A tryptophan sits on a helix of the target, a bacterial DUF1810 domain-containing protein, with a histidine, a phenylalanine and a methionine nearby. Two serines in a loop and a patch of alanine and valine extend this site, which the starting 64-residue minibinder covers with two helices. All structures and outcomes here are predictions from a model, and none has been checked by experiment.

Target sequence: MTDPYNLHRFVEAQDAGDTYATALEELRAGRKRSHWMWFVFPQIAGLGSSLMARTYAISSAAEADAYLRHPVLGPRLLEAAAAVAVLPAPSAADVLGAVDAVKLRSSMTLFARAAPHQPVFQRVLDRFYDGVPDEETDRRL

Starting binder: MKTKEDIIDEIIIRDFEEIREILSELIERNSGGNKELLKALIEFTDKLEEFLYLIEMRRAARRQ

Structure prediction before any mutation:
């Protein structure tokens, strides 16, 4: 098998019911209205305890790197992060709610560490989190 | 028209969305305080999101 992390689970979740397209539309409208955070902005393992959080957790920096290199998932993550980075909202919580704003910070920290040459992840952290990464994510890398 | 199950699910979703708003306010109030409480609130909200997601999937399955 050429997918040692089973990244296909993300493709399936994002393609089911046009979930990725819906997520991108909601981000660009400035208000999350449906349930897609686990699939679109994944975070490092150990931060959530639900079955969904564990199933769609990224196990390591190596998995995060593989995710970014994935021909579908990488471009989608860059596109979604870019959409967030330009939102005029006063806070990430206004767009996503308080918990998903915490998850977004964790996700952007993970991918900023995995791909430091991709500026968009740090740009989201700068825009909504004063450039301060998620310490809990850094501890688990 | 909506089925009885759809009406029940709508009520459940509405009530739990209200609970999520309360949890969001508690998380914001405690963001600079008790780390253990904040972690518990976030984990509870994550389970609530999973529950709401499963209800929406169940509703979608009934429409097919």
């Amino acid at each position: 098998m050429t997918d040692p992390y089973n990244l296909h689970r993300f493709v399936e979740a994002q393609d089911a019911g046009d979930t990725y397209a819906t997520a991108l539309e909601e981000l660009r409208a400035g208000r999350k209205r449906s349930h897609w955070m686990w699939f679109v902005f994944p975070q490092i393992a150990g931060l959530g305890s639900s079955l969904m959080a564990r199933t769609y957790a990224i196990s390591s920096a190596a998995e995060a790197d593989a995710y970014l290199r994935h021909p579908v998932l990488g471009p989608r993550l860059l596109e979604a992060a870019a959409a967030v980075a330009v939102l005029p909202a006063p806070s990430a919580a206004d767009v996503l709610g308080a918990v998903d704003a915490v998850k977004l910070r964790s996700s952007m920290t993970l991918f900023a560490r995995a791909a430091p040459h991709q500026p968009v992840f740090q740009r989201v952290l700068d825009r909504f989190y004063d450039g301060v990464p998620d310490e809990e994510t850094d501890r688990r890398l | 028209m909506k089925t009885k199950e759809d009406i029940i699910d709508e009520i459940i979703i509405r009530d739990f969305e209200e609970i999520r708003e309360i949890l969001s306010e508690l998380i914001e109030r405690n963001s600079g305080g008790n780390k253990e409480l904040l972690k518990a609130l976030i984990e509870f909200t994550d389970k609530l999101e999973e529950f709401l997601y499963l209800i929406e999937m169940r509703r979608a399955a009934r429409r097919q």

Each mutant is built on the reference, the best design so far, and compared with it. Substitutions are always in the binder, and the partners they touch belong to the target.

The first mutant combines p.Lys47Glu, p.Glu49Gln and p.Leu52Gly in the second helix. Binder Lys47 rests on target Ser50 and Leu52 on target His35, while Glu49 hydrogen-bonds to His35 and lies against Trp38, near the like-charged Asp100. Predicted binding is weaker. Gln49 gains a hydrogen bond to Asp100 but loses the one to His35, Gly52 hardly reaches the target, and binder Glu50 loses its bonds to the target backbone. These losses may outweigh the relief of charge repulsion.

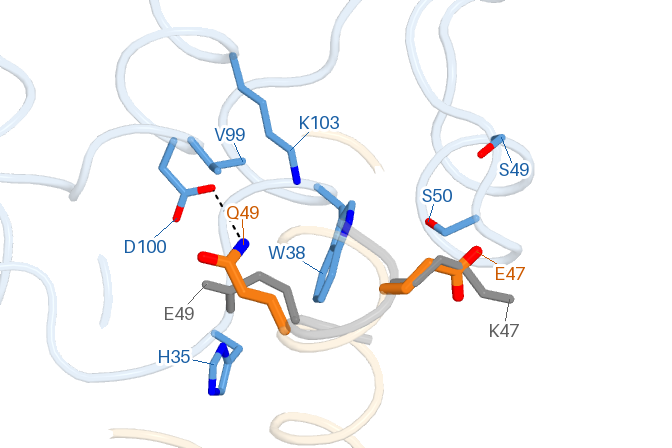
p.Glu49Gln and p.Lys47Glu near target His35, Trp38, Ser50 and Asp100, with old side chains gray, new ones orange and target residues blue. The close-ups each come from a single predicted structure, whose polar contacts are dashed; a bond that most other predictions lack is treated as absent in the text.

Next come p.Arg20Asn, p.Ser24Val and p.Glu50Val. In the first helix, Arg20 grazes target His35 and Ser24 grazes Ala98. Binder Glu50 lies against target Trp38, Ser50 and Met52 and hydrogen-bonds to the backbone of Leu51 and Met52. The mutant scores below the reference. Val50 still touches Trp38 and Met52, but its hydrocarbon side chain cannot accept hydrogen bonds, a likely cost. Positions 20 and 24 offer little in return.

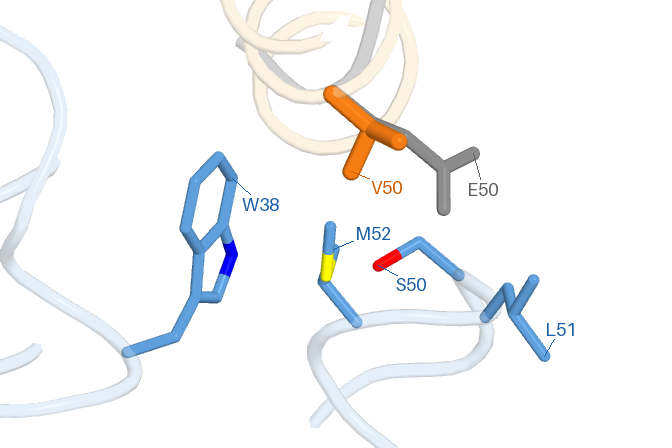
p.Glu50Val beside target Trp38, Ser50, Leu51 and Met52.

With p.Glu43Asp, p.Glu49Leu and p.Tyr53Phe, the changes reach Glu43, which brushes target Ser49, Glu49 with its bond to His35, and Tyr53, which nestles among target His35, Trp38, Phe39 and Met52. The modelled interaction gets much weaker, and the binder has no reliable placement. Losing the carboxylate at 49 or the hydroxyl at 53 could matter, but the two cannot be separated here.

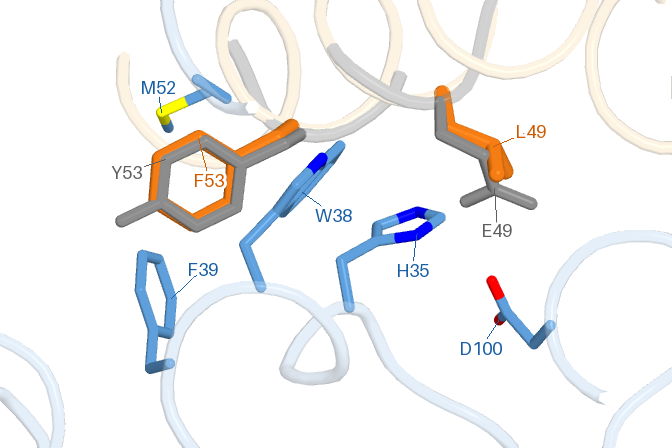
p.Tyr53Phe and p.Glu49Leu with target His35, Trp38, Phe39, Met52 and Asp100.

On its own, p.Leu52Ile reshapes a side chain that leans on target His35. Predicted binding is essentially unchanged, so the starting design remains the reference. Ile52 makes the same contact, suggesting that either hydrophobic isomer serves.

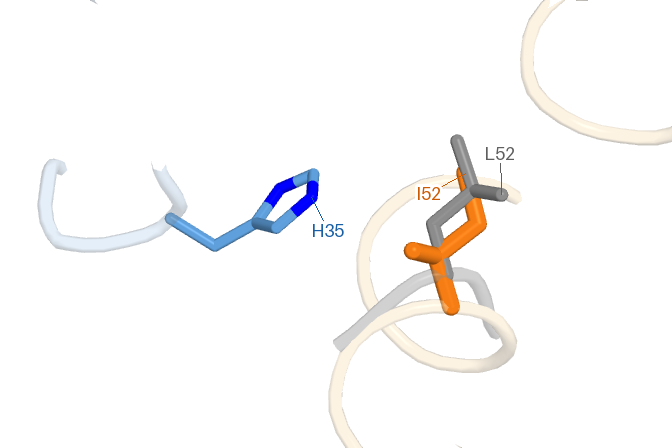
p.Leu52Ile next to target His35.

Another mutant carries p.Thr3Ser, p.Ser24Asn and p.Glu43Asp. Thr3, in a loop, has no lasting target contact, while Ser24 and Glu43 only skim target Ala98 and Ser49, respectively. The combination is expected to help and becomes the reference. Asn24 settles against Ala98 and hydrogen-bonds to the Val99 backbone, and Asp43 bonds to both the side chain and backbone of Ser49. Two marginal contacts become specific polar ones, which probably explains the gain, though their shares are unknown.

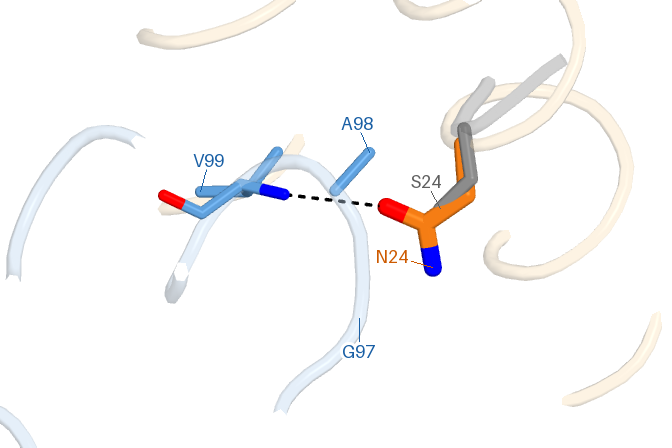
p.Ser24Asn beside target Gly97, Ala98 and Val99.

On this background, p.Phe16Leu, p.Asp46Glu and p.Lys47His are introduced together. Phe16 makes no steady contact and Lys47 touches target Ser50. Binder Asp46 hydrogen-bonds to target Trp38 and Ser50 and forms a salt bridge with Lys103. The modelled interaction gets weaker. Glu46 keeps those bonds and His47 still meets Ser50, but the first helix loses contacts with target Ala98 and Val99. The longer acid may nudge the binder out of position.

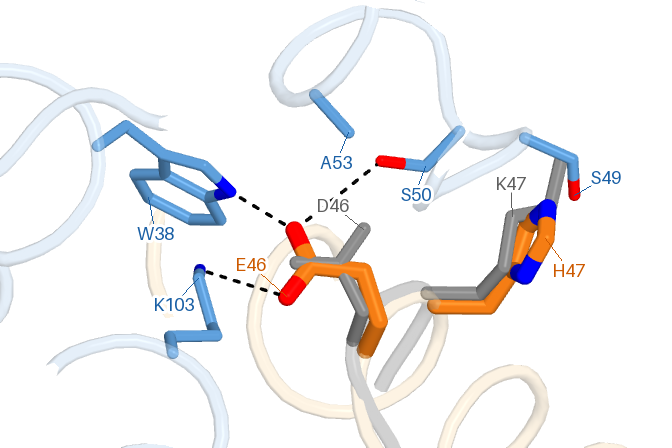
p.Asp46Glu and p.Lys47His near target Trp38, Ser49, Ser50 and Lys103.

The set p.Ile27Asn, p.Lys47Arg and p.Tyr53Met involves both helices. Ile27 covers target Ala98 and Val99, Lys47 meets Ser50, and Tyr53 adjoins the aromatic cluster around Trp38. This mutant scores far below the reference, and the model cannot place it with confidence. A polar amide plausibly suits the alanine and valine patch poorly, and methionine lacks tyrosine's flat ring.

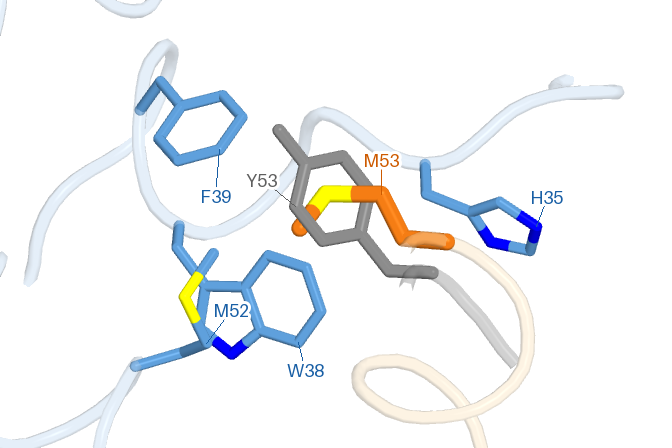
p.Tyr53Met among target His35, Trp38, Phe39 and Met52.

Charged side chains enter through p.Asn24Asp, p.Glu28Arg and p.Tyr53Asp. Binder Asn24 bonds to the target Val99 backbone, Glu28 rests on Ala98, and Tyr53 contacts the aromatic cluster. Predicted binding is much weaker, with no dependable bound structure. Aspartate at 24 cannot donate a hydrogen bond as asparagine does, and at 53 it would bring charge to a largely nonpolar surface. Either could contribute.

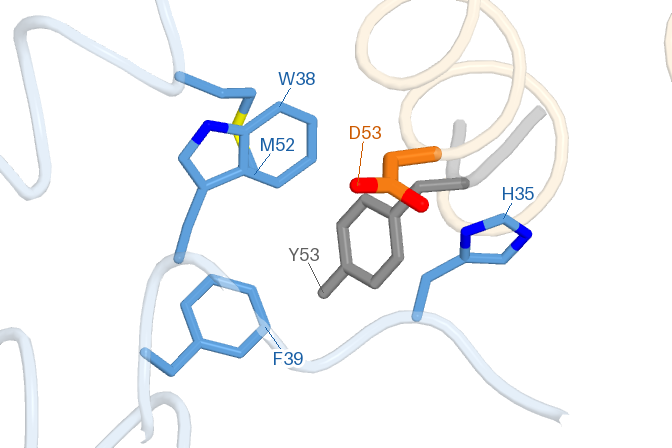
p.Tyr53Asp with target His35, Trp38, Phe39 and Met52.

In the mutant with p.Lys35Tyr, p.Glu50Tyr and p.Tyr53Asn, the residues replaced are binder Lys35, just within reach of target Glu135, Glu50, bonded to the Leu51 and Met52 backbone, and Tyr53, against Trp38 and its neighbours. The substitutions are expected to hurt badly, and no convincing complex emerges. A ring at 50 apparently cannot make up for removing both the carboxylate there and the ring at 53.

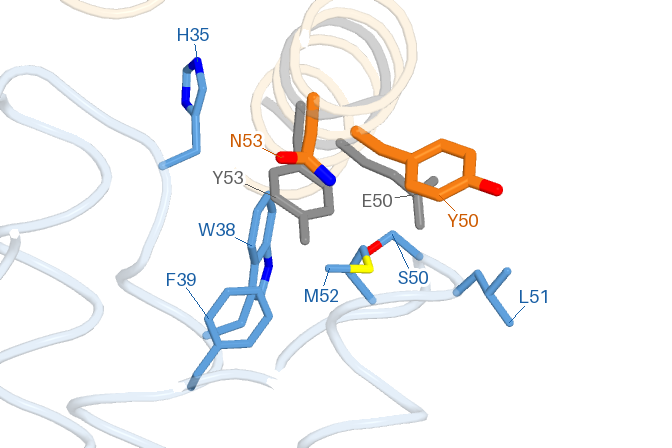
p.Glu50Tyr and p.Tyr53Asn near target His35, Trp38, Phe39, Leu51 and Met52.

p.Tyr53Asn is also tried with p.Glu28Met and p.Lys47Ser. In the reference, Glu28 touches target Ala98, Lys47 touches Ser50, and Tyr53 spans His35, Trp38, Phe39 and Met52. The mutant scores far lower. Asn53 retains His35 and Trp38 but misses Phe39 and Met52, and Ser47 scarcely meets Ser50. Met28 reaches target Ala93, but that evidently does not offset the shrunken contacts on the second helix.

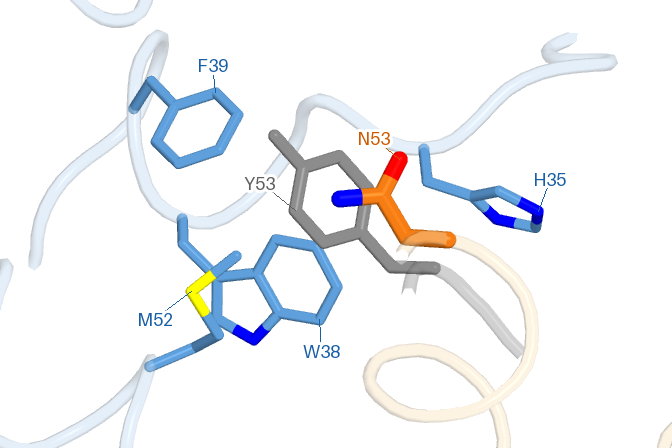
p.Tyr53Asn facing target His35, Trp38, Phe39 and Met52.

Three conservative substitutions follow: p.Lys4Arg, p.Ile27Val and p.Ile42Val. Lys4 has no steady partner, Ile27 lies on target Ala98 and Val99, and Ile42 on Val99 and Val102. The modelled interaction gets stronger, making this the new reference. Val27 keeps both partners and Val42 keeps Val102. Elsewhere, binder Lys35 gains a salt bridge to target Glu135 and Lys47 a hydrogen bond to Ser49, although positions 24 and 28 ease off Ala98. Slightly smaller side chains may let the helices seat better.

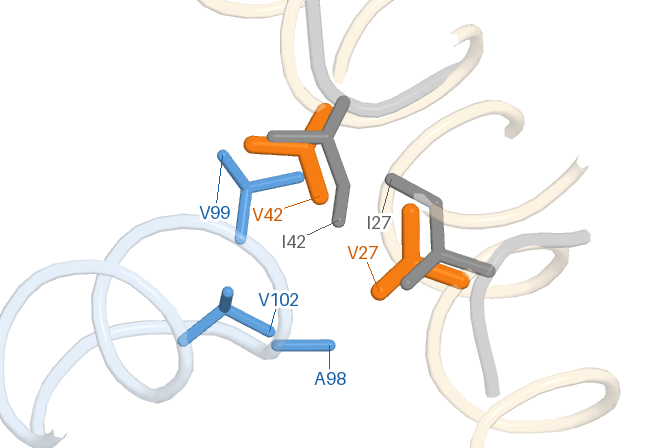
p.Ile27Val and p.Ile42Val against target Ala98, Val99 and Val102.

The next mutant bears p.Asn24Met, p.Asp46Arg and p.Lys47His. Asn24 now bonds to the backbone of target Ala98 and Val99, Asp46 links Trp38, Ser50 and Lys103, and Lys47 bonds to Ser49. Predicted binding falls sharply, leaving the binder's position uncertain. Arginine at 46 would confront target Lys103 with a like charge, and methionine cannot reproduce the amide's hydrogen bonds.

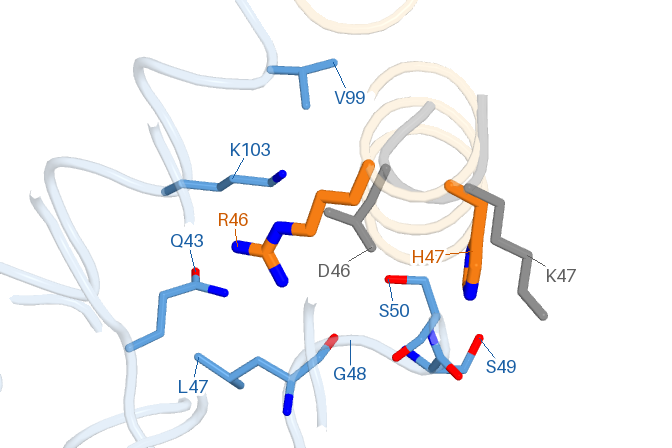
p.Asp46Arg and p.Lys47His, laid onto the earlier design's pose, near target Ser49, Ser50 and Lys103.

p.Asp46Asn, p.Glu50Asp and p.Leu52Tyr alter the acid paired with target Lys103, the acid bonded to the Leu51 and Met52 backbone, and the leucine on His35. Together they are expected to hurt greatly, and the model finds no trustworthy arrangement. Asparagine preserves the shape at 46 but cannot form a salt bridge, while aspartate preserves the charge at 50 but shortens its reach. The tyrosine's part is unclear.

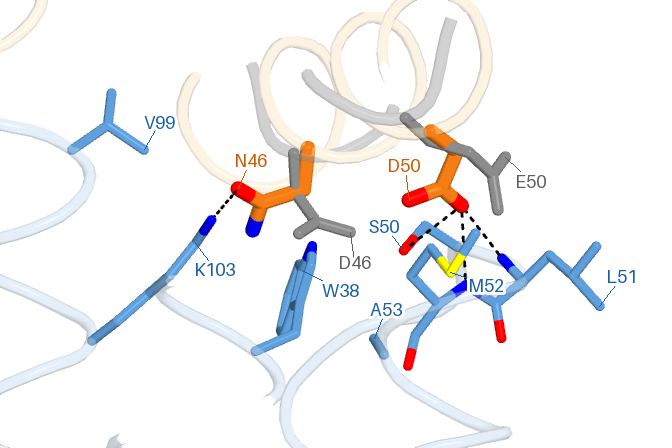
p.Glu50Asp and p.Asp46Asn with target Trp38, Ser50, Leu51, Met52 and Lys103.

Along the target's serine loop come p.Asp43Arg, p.Lys47Arg and p.Glu50Asp. Binder Asp43 and Lys47 both hydrogen-bond to target Ser49, and Glu50 lies against Trp38 while bonding to the Leu51 and Met52 backbone. The result scores far below the reference. Neither arginine bonds to Ser49. Asp50 keeps the backbone bonds but no longer touches Trp38, and binder Asp46 loses its bond to that tryptophan. Retaining charge at 47 and 50 thus seems insufficient to hold the network together.

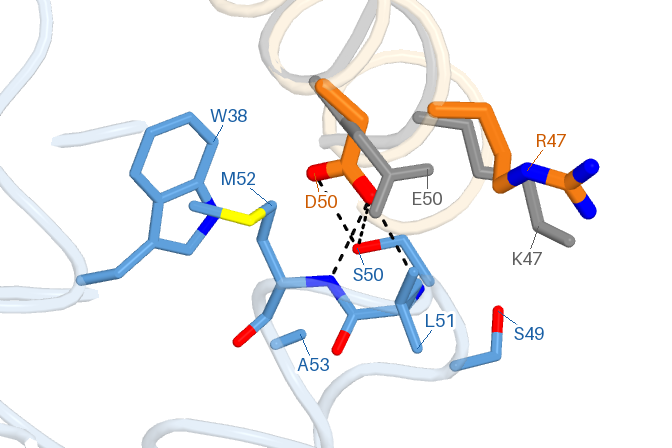
p.Glu50Asp and p.Lys47Arg near target Trp38, Ser49, Ser50, Leu51 and Met52.

p.Glu28Leu, p.Asp43Asn and p.Tyr53Leu replace a glutamate that brushes target Ala98, the aspartate holding Ser49, and the tyrosine at the aromatic cluster. Predicted binding is weaker. Leu28 rests on Ala98, but Asn43 and binder Lys47 make no bond to Ser49, and Leu53 falls short of Phe39 and Met52. Hydrophobicity alone probably cannot replace the tyrosine's reach.

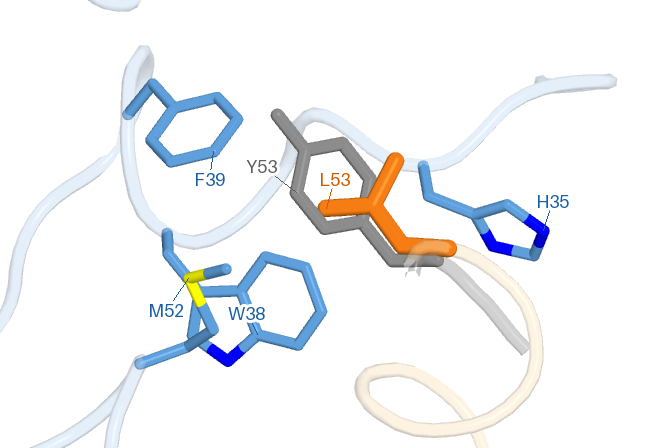
p.Tyr53Leu beside target His35, Trp38, Phe39 and Met52.

The single substitution p.Glu17Tyr changes a first-helix residue that only grazes target His35. It scores above the reference and is carried forward. Tyr17 lies against His35 and hydrogen-bonds to it, and binder Glu56 gains a bond to the same histidine. Here the credit belongs to one substitution, and tyrosine likely suits the imidazole because it offers both a ring and a hydroxyl.

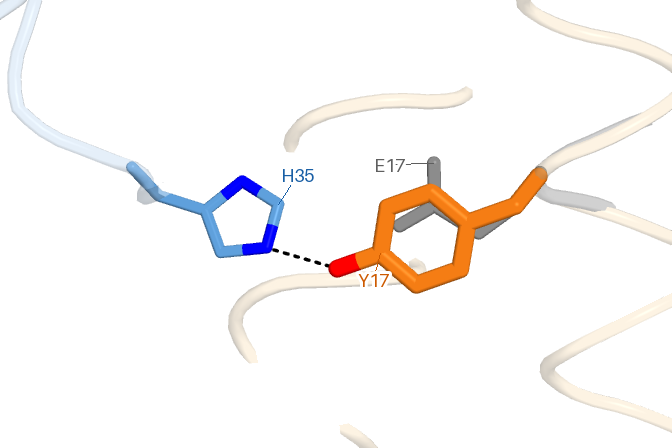
p.Glu17Tyr next to target His35.

Then come p.Glu28Ala, p.Glu49Gln and p.Glu50Tyr. Glu28 skims target Ala98. Glu49 now forms a salt bridge with target Lys32 as well as its bond to His35, and Glu50 holds the Leu51 and Met52 backbone. The modelled interaction gets far weaker. Gln49 keeps only its contact with Trp38, and Tyr50 lies broadly on the target without hydrogen-bonding to it. Surface coverage appears a poor exchange for these polar links.

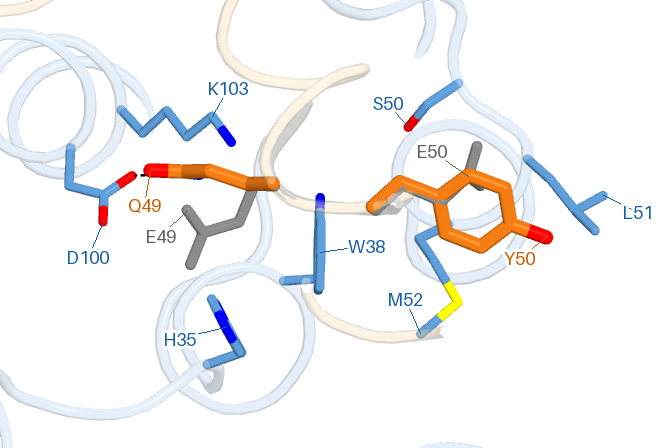
p.Glu50Tyr and p.Glu49Gln with target His35, Trp38, Leu51, Met52 and Asp100.

A further mutant joins p.Asn24Gln, p.Glu50Asp and p.Glu56Gln. Asn24 bonds to the target backbone at Ala98 and Val99, Glu50 does so at Leu51 and Met52, and Glu56 bonds to His35. This set is expected to hurt considerably. Gln24 preserves its bonds, but Asp50 loses Trp38 and Met52, and both Gln56 and binder Tyr17 let go of His35. Binder Asp46 again loses its bond to Trp38, hinting that a shorter acid at 50 disturbs its neighbours.

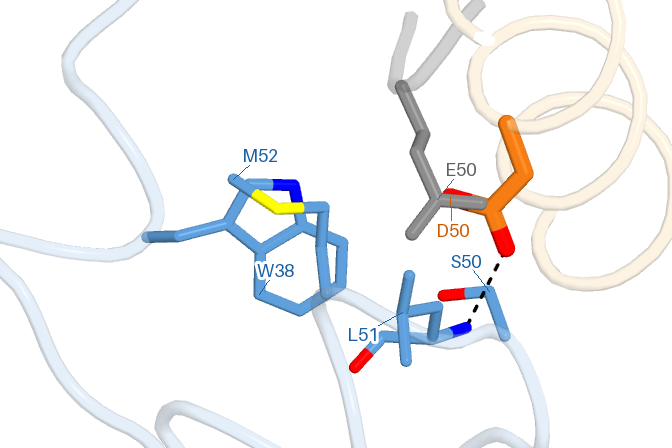
p.Glu50Asp near target Trp38, Ser50, Leu51 and Met52.

p.Asp43Asn, p.Glu49Asp and p.Glu50Val change three acids, which respectively engage target Ser49, Lys32 and His35, and the Leu51 and Met52 backbone. The mutant scores below the reference. Asn43 and Val50 make no hydrogen bonds to the target, and Asp49 loses its salt bridge and its bond to His35 while staying near the like-charged Asp100. A new salt bridge from binder Arg20 to Asp100 seems too little compensation.

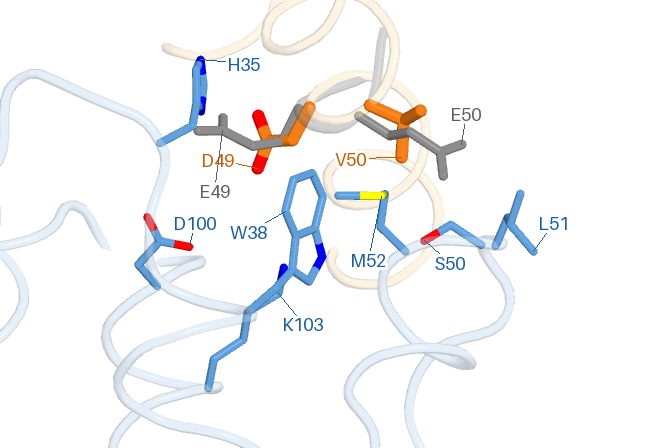
p.Glu49Asp and p.Glu50Val with target His35, Trp38, Leu51, Met52 and Asp100.

The best design overall carries p.Thr3Ser, p.Lys4Arg, p.Glu17Tyr, p.Ser24Asn, p.Ile27Val, p.Ile42Val and p.Glu43Asp. Its predicted binding is far stronger than the starting design's, and its interface is modelled with confidence.

Final binder: MKSREDIIDEIIIRDFYEIREILNELVERNSGGNKELLKALVDFTDKLEEFLYLIEMRRAARRQ

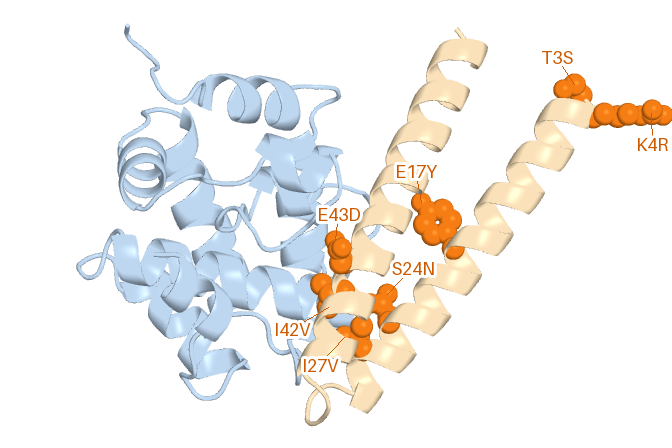
The final complex, with the target pale blue, the binder pale orange and side chains that differ from the start as orange spheres.

For this target, the predictions favor a binder that surrounds Trp38 with an aromatic ring and well-placed acids. Binder position 53 wants tyrosine, reaching target His35, Trp38, Phe39 and Met52. Position 46 wants aspartate for Trp38, Ser50 and Lys103. Position 50 wants glutamate, long enough to touch Trp38 while bonding to the Leu51 and Met52 backbone, and 49 wants glutamate for Lys32 and His35. Every mutant altering one of these four scores lower, although each carries other substitutions too.

Around that core, the models favor binder Tyr17 and Glu56 at target His35, Asp43 and Lys47 at target Ser49, and Asn24 at the Ala98 and Val99 backbone. Valines at 27 and 42 suit the small hydrophobic patch, leucine or isoleucine serves at 52, and binder Lys35 and Lys39 pair with target Glu135 and Glu136. The predictions argue against removing the tyrosine at 53, neutralizing or resizing the central acids, and placing positive charge opposite target Lys103. The gains come at the rim, with that core left intact.